The target is bacterial holo-[acyl-carrier-protein] synthase: MITGSGIDIVEIKRLQQAIERWGDAFLKKVFTDKELAYSQGKRYPLQHLAARFAAKEAVFKAFGTNPKLNFKDIEISNDSYGRPYCSIKENMSPILLSMSHSHEYAVASAIIQEKKR

The starting design is a 94-residue minibinder: GLVKVRVLNEENGPLSEEALEAIEEYIAREEGTDDPSVEVVKPPEADFLVLVVANPKKPNRYDVYLFNLEEGEGVLLKIFSTREAAVDYAKMFL

The predicted pose of the binder on its target:
């Protein structure tokens, strides 16, 4: 059973402006070290960061009534097949992620399923 | 009008008068009004503030800025149609 869904779109230039203005102070407030390392190893780091930013927002929205999640509580990773997934400490609900981007926008959707067992 | 500024996460302390003036000047300029309402999230260990701005001339629009207090300048990061969504987003920076 689906218990929540969220979608978000990020305008990459606004994220870029925040990074240009605050640098590491902003990056380390929003992204985990693993997310930063993954994105910096890519040809287009900003697009990968924007996708993760959108994914964190989509997951947050999908929970609906959980006011205690910060950006870093929602870690976005990729499996060995390149598929995105998120990790939230002590979360037992399965979360399905999809992400995409263009030069100007990143978009993500999240579906939360009923807890198992 | 008078800009109304309120800090949402009071445990991180109040803003100085100088900070309030800087916020008021920046937001009045960016929003083109002299009576916006501004709610502030002050993330711990960060050198930026998160501002949630309601402009009476733009109903159903809540602008979220990151603001550099030392420079008196900021960046419009995202726009929401409800206050609750904008505040929830701002609190993700805590």
């Amino acid at each position: 059973m689906i218990t929540g869904s969220g979608i978000d779109i990020v305008e990459i230039k606004r994220l870029q402006q925040a990074i240009e203005r605050w640098g590491d102070a902003f990056l380390k407030k929003v992204f985990t070290d693993k997310e930063l390392a993954y994105s910096q190893g890519k040809r287009y780091p900003l697009q990968h960061l924007a996708a993760r930013f959108a994914a964190k927002e989509a997951v947050f929205k999908a929970f609906g009534t959980n006011p205690k999640l910060n950006f870093k509580d929602i870690e976005i990773s990729n499996d060995s097949y390149g598929r995105p997934y998120c990790s939230i400490k002590e979360n037992m609900s399965p979360i399905l992620l999809s992400m995409s981007h263009s030069h100007e926008y990143a978009v993500a959707s999240a579906i939360i399923q009923e807890k198992k067992r | 009008g008078l800009v109304k500024v309120r800090v949402l996460n009071e445990e991180n302390g109040p803003l100085s008068e100088e900070a309030l003036e800087a916020i008021e000047e920046y937001i009045a300029r960016e929003e083109g009004t002299d009576d916006p309402s501004v709610e502030v999230v002050k993330p711990p260990e960060a050198d930026f503030l998160v501002l949630v701005v309601a402009n009476p001339k733009k109903p159903n629009r809540y602008d979220v800025y990151l603001f550099n207090l030392e420079e008196g300048e900021g960046v419009l990061l995202k726009i929401f149609s409800t206050r609750e969504a904008a505040v929830d987003y701002a609190k993700m920076f805590l």

The site is largely helical. Target residues Trp22, Phe26, Val30, Phe53, Phe60 and Phe71 form a broad hydrophobic surface, bordered by the basic Arg14, Arg21 and Lys29 and the acidic Asp8 and Glu57. The binder meets it with its fourth and fifth strands, its second helix and several loops. All structures and binding effects described here are computational predictions, not measurements.

## Variant 1: Tyr89 and Met92

Tyr89→Asn and Met92→Val shorten two side chains on the binder's second helix. Tyr89 lies against target Glu57 and Phe71, while Met92 rests on target Phe60 and Phe71 and shares a backbone hydrogen bond with the latter.

The variant scores below the starting design. Val92 keeps the methionine's partners and adds target Asn70, but Asn89, although it hydrogen-bonds to Glu57, no longer reaches Phe71. Lost aromatic packing is a likely cost, though either substitution could contribute.

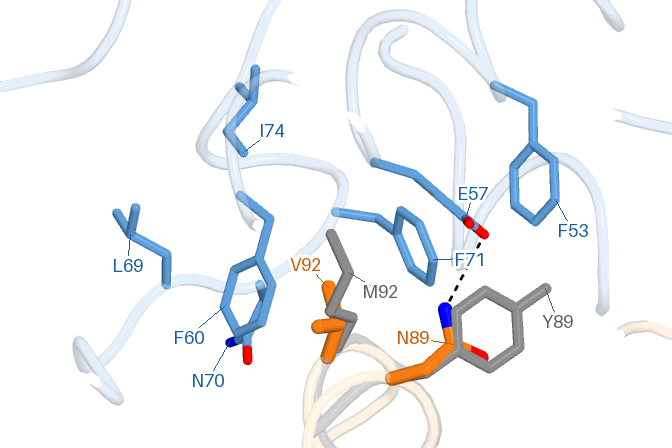
Tyr89→Asn and Met92→Val, with old side chains in gray, new ones in orange, and target residues including Glu57, Phe60 and Phe71 in blue. Here and below, any dashes link polar atoms that lie close in one sampled model; the discussion ignores those that don't recur across predictions.

## Variant 2: Leu76 and Leu77

On the binder's fifth strand, Leu76→Gln and Leu77→Glu make two neighbors polar. Leu76 packs against target Arg14, and Leu77 only grazes target Arg14 and Phe53.

The pair is expected to reduce affinity. Both new residues form backbone hydrogen bonds to Arg14, and Glu77 adds a salt bridge to it and contact with Phe53. However, the binder loses other contacts, including the hydrogen bond from Lys78 to the backbone of target Ile9. The new polar bonds probably do not repay those losses and the cost of shedding water.

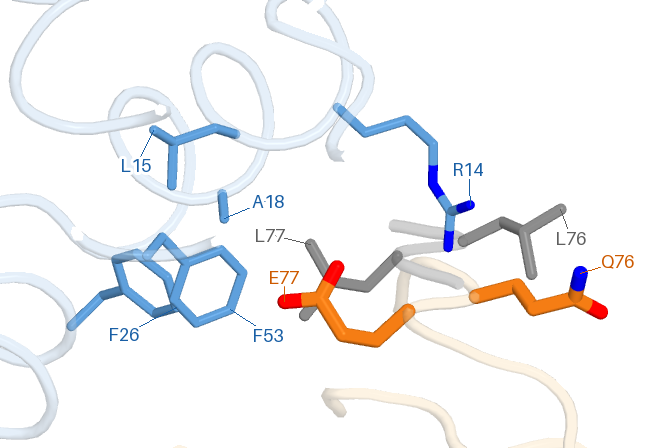
Leu76→Gln and Leu77→Glu beside target Arg14, Leu15 and Phe53.

## Variant 3: Lys78 and Ile79

Further along the strand come Lys78→His and Ile79→Tyr. Binder Lys78 forms salt bridges with target Asp8 and Glu57 as well as its bond to Ile9, whereas Ile79 has no stable partner.

This variant scores below the start. His78 manages only a hydrogen bond to Asp8, and Tyr79 remains unengaged. Histidine, shorter and mostly neutral, seems unable to replace a lysine that links both acids.

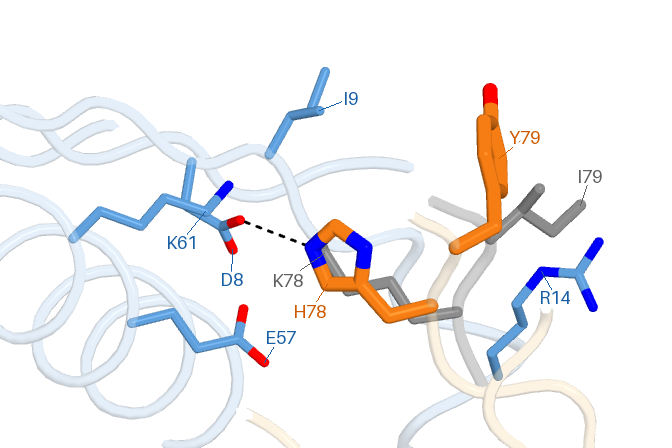
Lys78→His and Ile79→Tyr with target Asp8, Ile9 and Glu57.

## Variant 4: Phe93

Phe93→Tyr adds a hydroxyl to a binder ring nestled against target Phe26, Val30 and Phe71.

Predicted affinity is essentially unchanged, and the phenylalanine stays. Tyr93 retains Val30 and Phe71 but loses Phe26, so the patch appears to tolerate the hydroxyl without rewarding it.

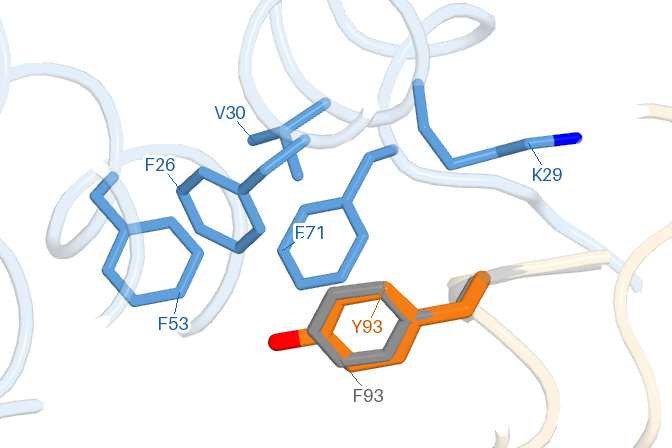
Phe93→Tyr among target Phe26, Val30 and Phe71.

## Variant 5: Glu71 and Leu77

Glu71→Arg reverses the charge of a binder loop residue paired with target Arg21. Alongside it, Leu77→Tyr enlarges the side chain that brushes target Arg14 and Phe53.

The result scores far below the start. Arg71 finds no lasting contact, and although Tyr77 packs against Phe53, its strand neighbors lose contacts with target Gln17, Arg14 and Ile9. Both the broken salt bridge and a strand disturbed by the larger ring could be responsible.

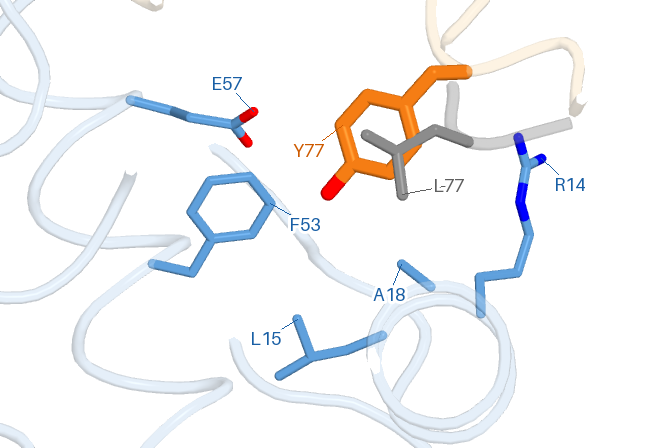
Leu77→Tyr near target Arg14, Leu15 and Phe53.

## Variant 6: Pro44 and Lys91

Pro44→Asp and Lys91→Glu make the binder more acidic. Pro44, in a loop, makes a backbone hydrogen bond to target Lys29, and Lys91, on the second helix, just skims target Asn70.

Together they are expected to enhance affinity, and this becomes the best design so far. Asp44 keeps the backbone bond, while Glu91 lightly touches target Asn66, Lys68 and Asn70. Elsewhere, binder Asp47 gains a backbone hydrogen bond to target Trp22, and binder Asp88 engages Asn66. Negative charge plausibly suits the nearby target lysines, but neither substitution can be credited alone.

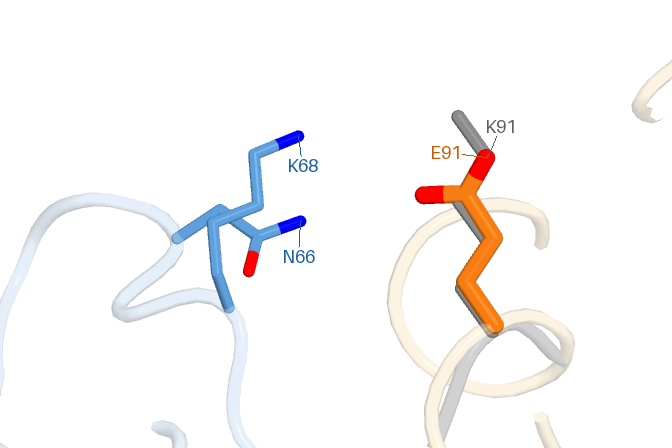
Lys91→Glu with target Asn66 and Lys68.

## Variant 7: Asn68

On the binder's fourth strand, Asn68→Asp puts a charge on a residue lying against target Trp22, with little change in shape.

It scores above the best design so far and is carried forward. Asp68 stays on Trp22 and forms a salt bridge with target Arg21, which gives up its pairing with binder Glu71. The strand may offer the arginine a better-placed partner than the loop does.

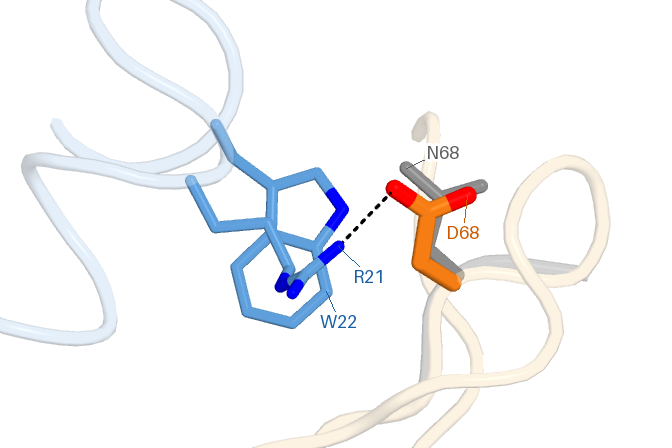
Asn68→Asp beside target Arg21 and Trp22.

## Variant 8: Phe80 and Tyr89

Phe80→Lys replaces a fifth-strand residue with no consistent target contact. Tyr89→Phe removes the hydroxyl from the binder ring that meets target Glu57 and Phe71.

The combination is expected to enhance affinity, so both substitutions join the best design so far. Lys80 forms a salt bridge with Glu57, despite sitting near target Lys61. Phe89 keeps its partners and, like binder Leu77, now packs against target Phe53. The gain may come from the charge pair, the fuller hydrophobic packing, or both.

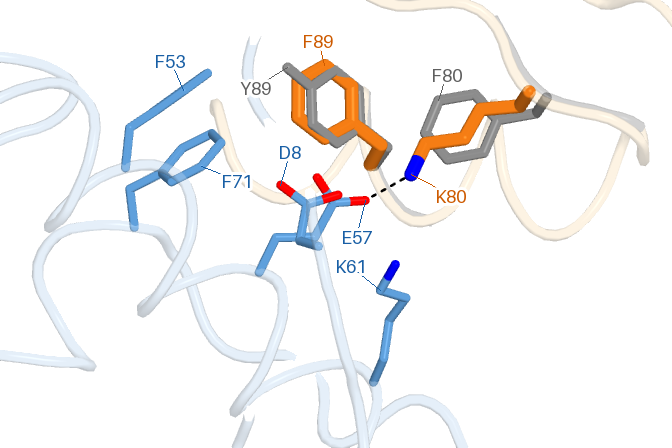
Phe80→Lys and Tyr89→Phe with target Phe53, Glu57, Lys61 and Phe71.

## Variant 9: Leu76

Leu76→Asp places an acid where the binder's leucine leans on target Arg14.

The variant scores far below the best design so far and yields no reliable bound arrangement. An acid beside an arginine looks attractive, but the useful interaction here is probably nonpolar packing, which a short carboxylate supplies poorly.

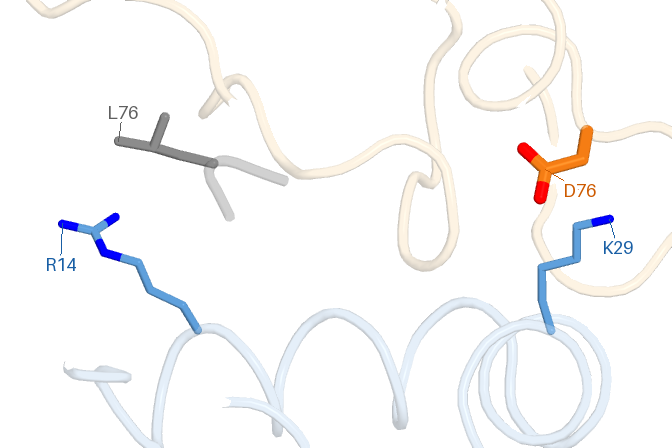
Leu76→Asp, superposed on the earlier design's pose, with target Arg14 and Lys29.

## Variant 10: Leu77 and Leu94

Leu77→Ile moves the branch point of the binder side chain touching target Phe53. Leu94→Gln alters the binder's last residue, which has only glancing contact with target Lys29 and Asn70.

These substitutions are expected to reduce affinity sharply. The binder cannot be placed with confidence, leaving no contacts to explain the result. A need for leucine's shape at 77 is possible, but the terminal change cannot be excluded.

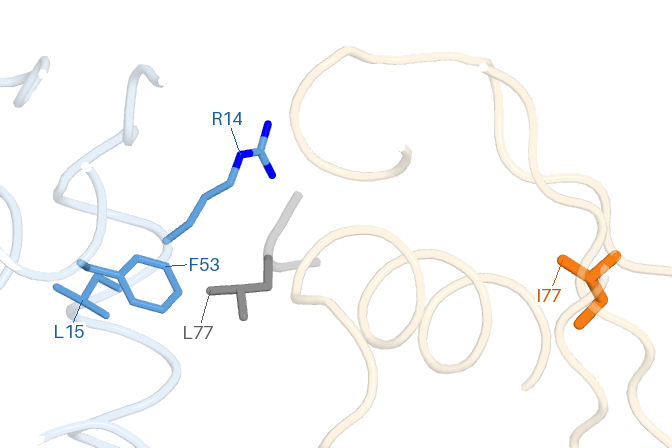
Leu77→Ile, overlaid on the earlier design's pose, near target Arg14, Leu15 and Phe53.

## Variant 11: Asp44 and Phe48

Asp44→Gln and Phe48→Leu change two binder loop residues. Asp44 bonds through its backbone to target Lys29, and Phe48 sits against target Trp22, Phe26 and Lys29.

This pair scores below the best design so far. Leu48 still touches both aromatics, but neither new residue holds Lys29, which instead pairs with binder Glu45. That salt bridge apparently does not make up for the lost ring and backbone bond.

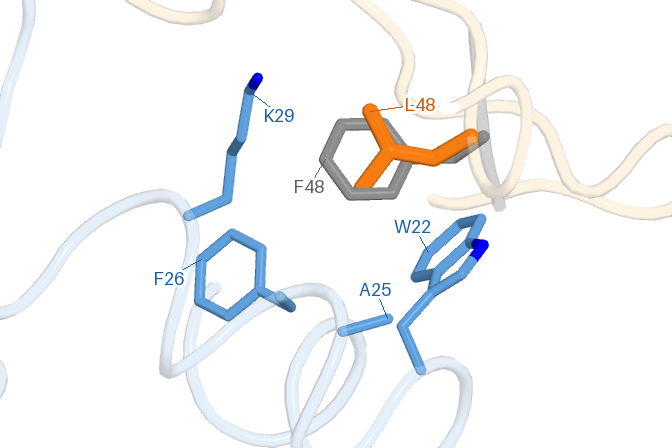
Phe48→Leu among target Trp22, Phe26 and Lys29.

## Variant 12: Leu76

Leu76→Val keeps the binder's contact point for target Arg14 hydrophobic but shortens it.

It scores far below the best design so far, with no dependable model of the complex. Taken with the aspartate result, this suggests that hydrophobicity alone is insufficient and that leucine's reach or shape matters.

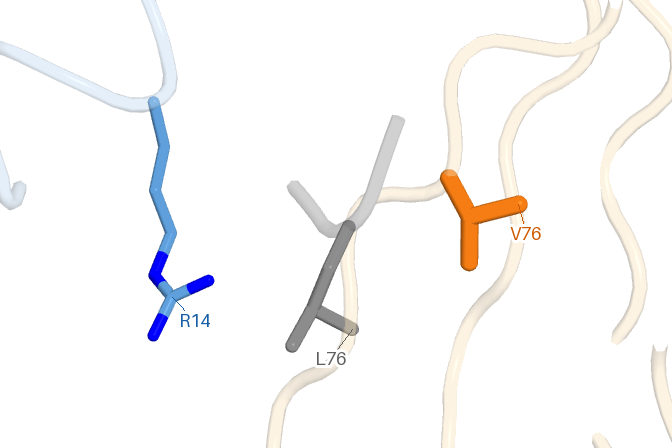
Leu76→Val, placed on the earlier design's pose, beside target Arg14.

## Variant 13: Asp47 and Asp68

Asp47→Tyr and Asp68→Phe exchange two binder acids for aromatics. Asp47 touches target Ala25 and makes a backbone hydrogen bond to target Trp22, while Asp68 contacts Trp22 and pairs with target Arg21.

The exchange is expected to reduce affinity greatly. Tyr47 stays on Ala25 and Phe68 on Trp22, but the hydrogen bond and salt bridge disappear, as does binder Lys78's bond to target Ile9. This edge of the site seems to value polar pairing over extra hydrophobic bulk.

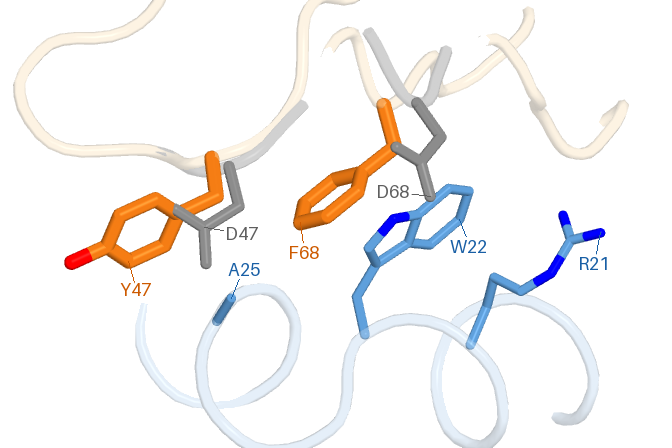
Asp47→Tyr and Asp68→Phe with target Arg21, Trp22 and Ala25.

## Variant 14: Asp44

Asp44→Glu adds one methylene to the binder loop residue whose backbone bonds to target Lys29.

Despite the conserved charge, the variant scores far below the best design so far, and its placement is uncertain. A backbone contact does not explain such sensitivity. An effect on loop conformation is conceivable, but that is conjecture.

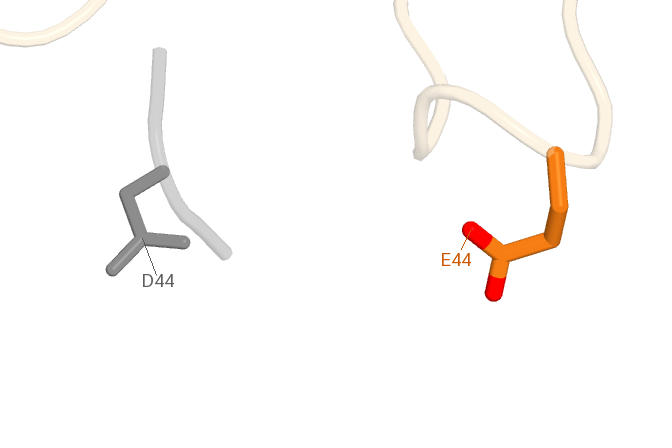
Asp44→Glu, superposed on the earlier design's pose, with no target residue near enough to draw.

## Variant 15: Lys80 and Met92

Lys80→His changes a salt-bridge partner of target Glu57, and Met92→Phe enlarges the binder side chain on target Phe60 and Phe71.

The variant is expected to reduce affinity. His80 makes a hydrogen bond to Glu57 in place of the salt bridge, while Phe92 spreads onto target Lys56, Leu69, Asn70 and Ile74. More contact need not mean a better fit: the ring may crowd the site, or the lost charge pair may outweigh it.

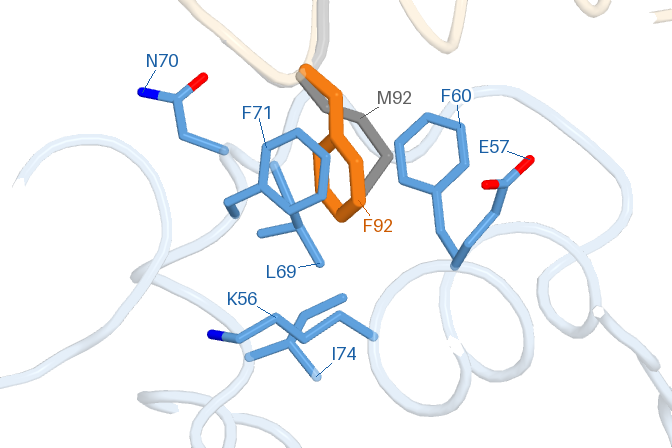
Met92→Phe among target Lys56, Phe60, Leu69, Phe71 and Ile74.

## Variant 16: Phe48 and Leu77

Phe48→Asn and Leu77→Asp put small polar groups at two binder packing positions, the first facing target Trp22, Phe26 and Lys29, the second target Phe53.

This scores far below the best design so far. Asn48 retains only Trp22, Asp77 hardly reaches the target, and binder Asp44 and Asp47 lose their backbone hydrogen bonds. Both hydrophobic contacts probably matter, and Phe48 may also help seat its loop.

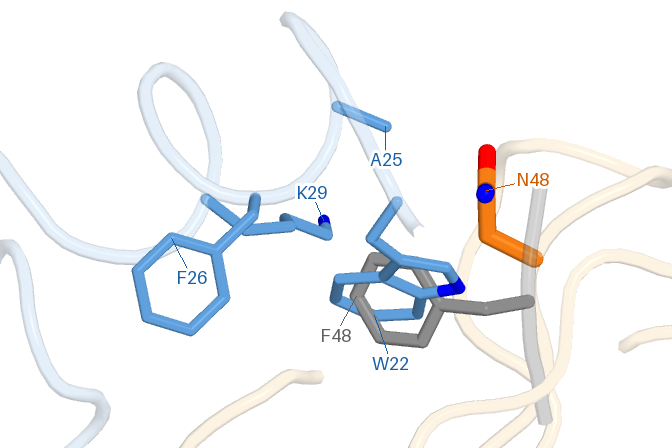
Phe48→Asn with target Trp22, Ala25, Phe26 and Lys29.

## Variant 17: Leu77

Leu77→Tyr, now on its own, sets an aromatic ring where the binder meets target Phe53.

It is expected to reduce affinity steeply, and no trustworthy pose emerges. The space probably suits leucine better than a bulky phenol, which suggests that the tyrosine also contributes to the drop in variant 5.

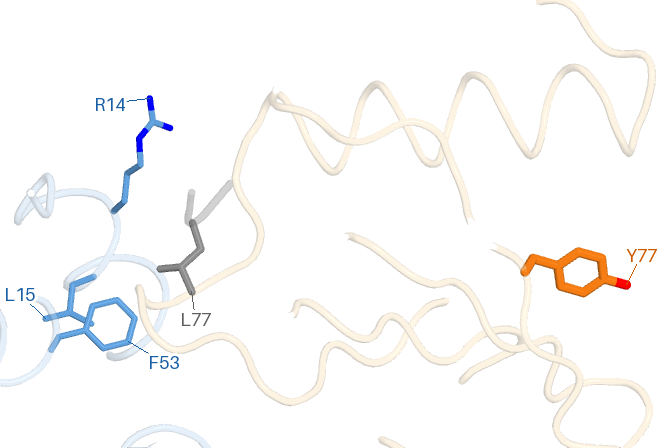
Leu77→Tyr, overlaid on the earlier design's pose, with target Arg14, Leu15 and Phe53.

## What the predictions favor

The best design overall is variant 8, carrying Pro44→Asp, Asn68→Asp, Phe80→Lys, Tyr89→Phe and Lys91→Glu. It scores far above the start, and its confidently modelled interface includes a salt bridge from binder Glu91 to target Lys68.

Its sequence is: GLVKVRVLNEENGPLSEEALEAIEEYIAREEGTDDPSVEVVKPDEADFLVLVVANPKKPNRYDVYLFDLEEGEGVLLKIKSTREAAVDFAEMFL

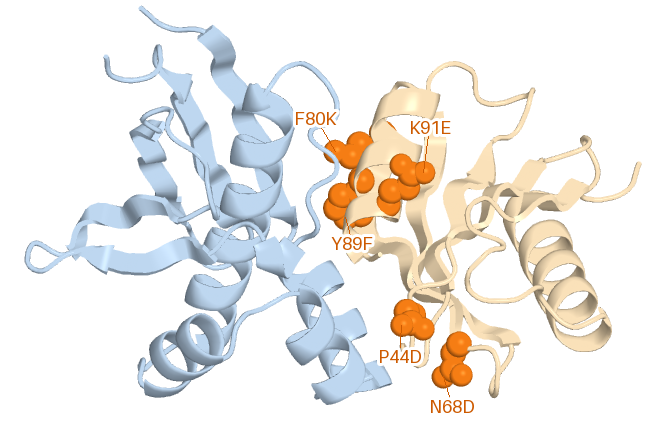
The final complex, with the target in pale blue, the binder in pale orange and side chains that differ from the start as orange spheres.

The predictions favor a closely fitted hydrophobic center. Binder Phe48 and Leu66 cover target Trp22 and Phe26, while binder Phe89, Met92 and Phe93 gather around target Phe71, with tyrosine tolerated at 93. Leucine is preferred at binder positions 76 and 77, against target Arg14 and Phe53.

Around that center, they favor matched charges: binder lysines at 78 and 80 for the target's Asp8 and Glu57 patch, and binder acids at 68 and 91 for target Arg21 and Lys68. Aspartates at binder positions 44 and 47 suit the loop whose backbone bonds to target Lys29 and Trp22.

They disfavor polar replacements at the packing positions, histidines for the lysines and aromatics for the acids, although much of that evidence comes from paired substitutions. Even conservative changes deserve caution, since valine at binder position 76 and glutamate at 44 each bring a large predicted loss of affinity.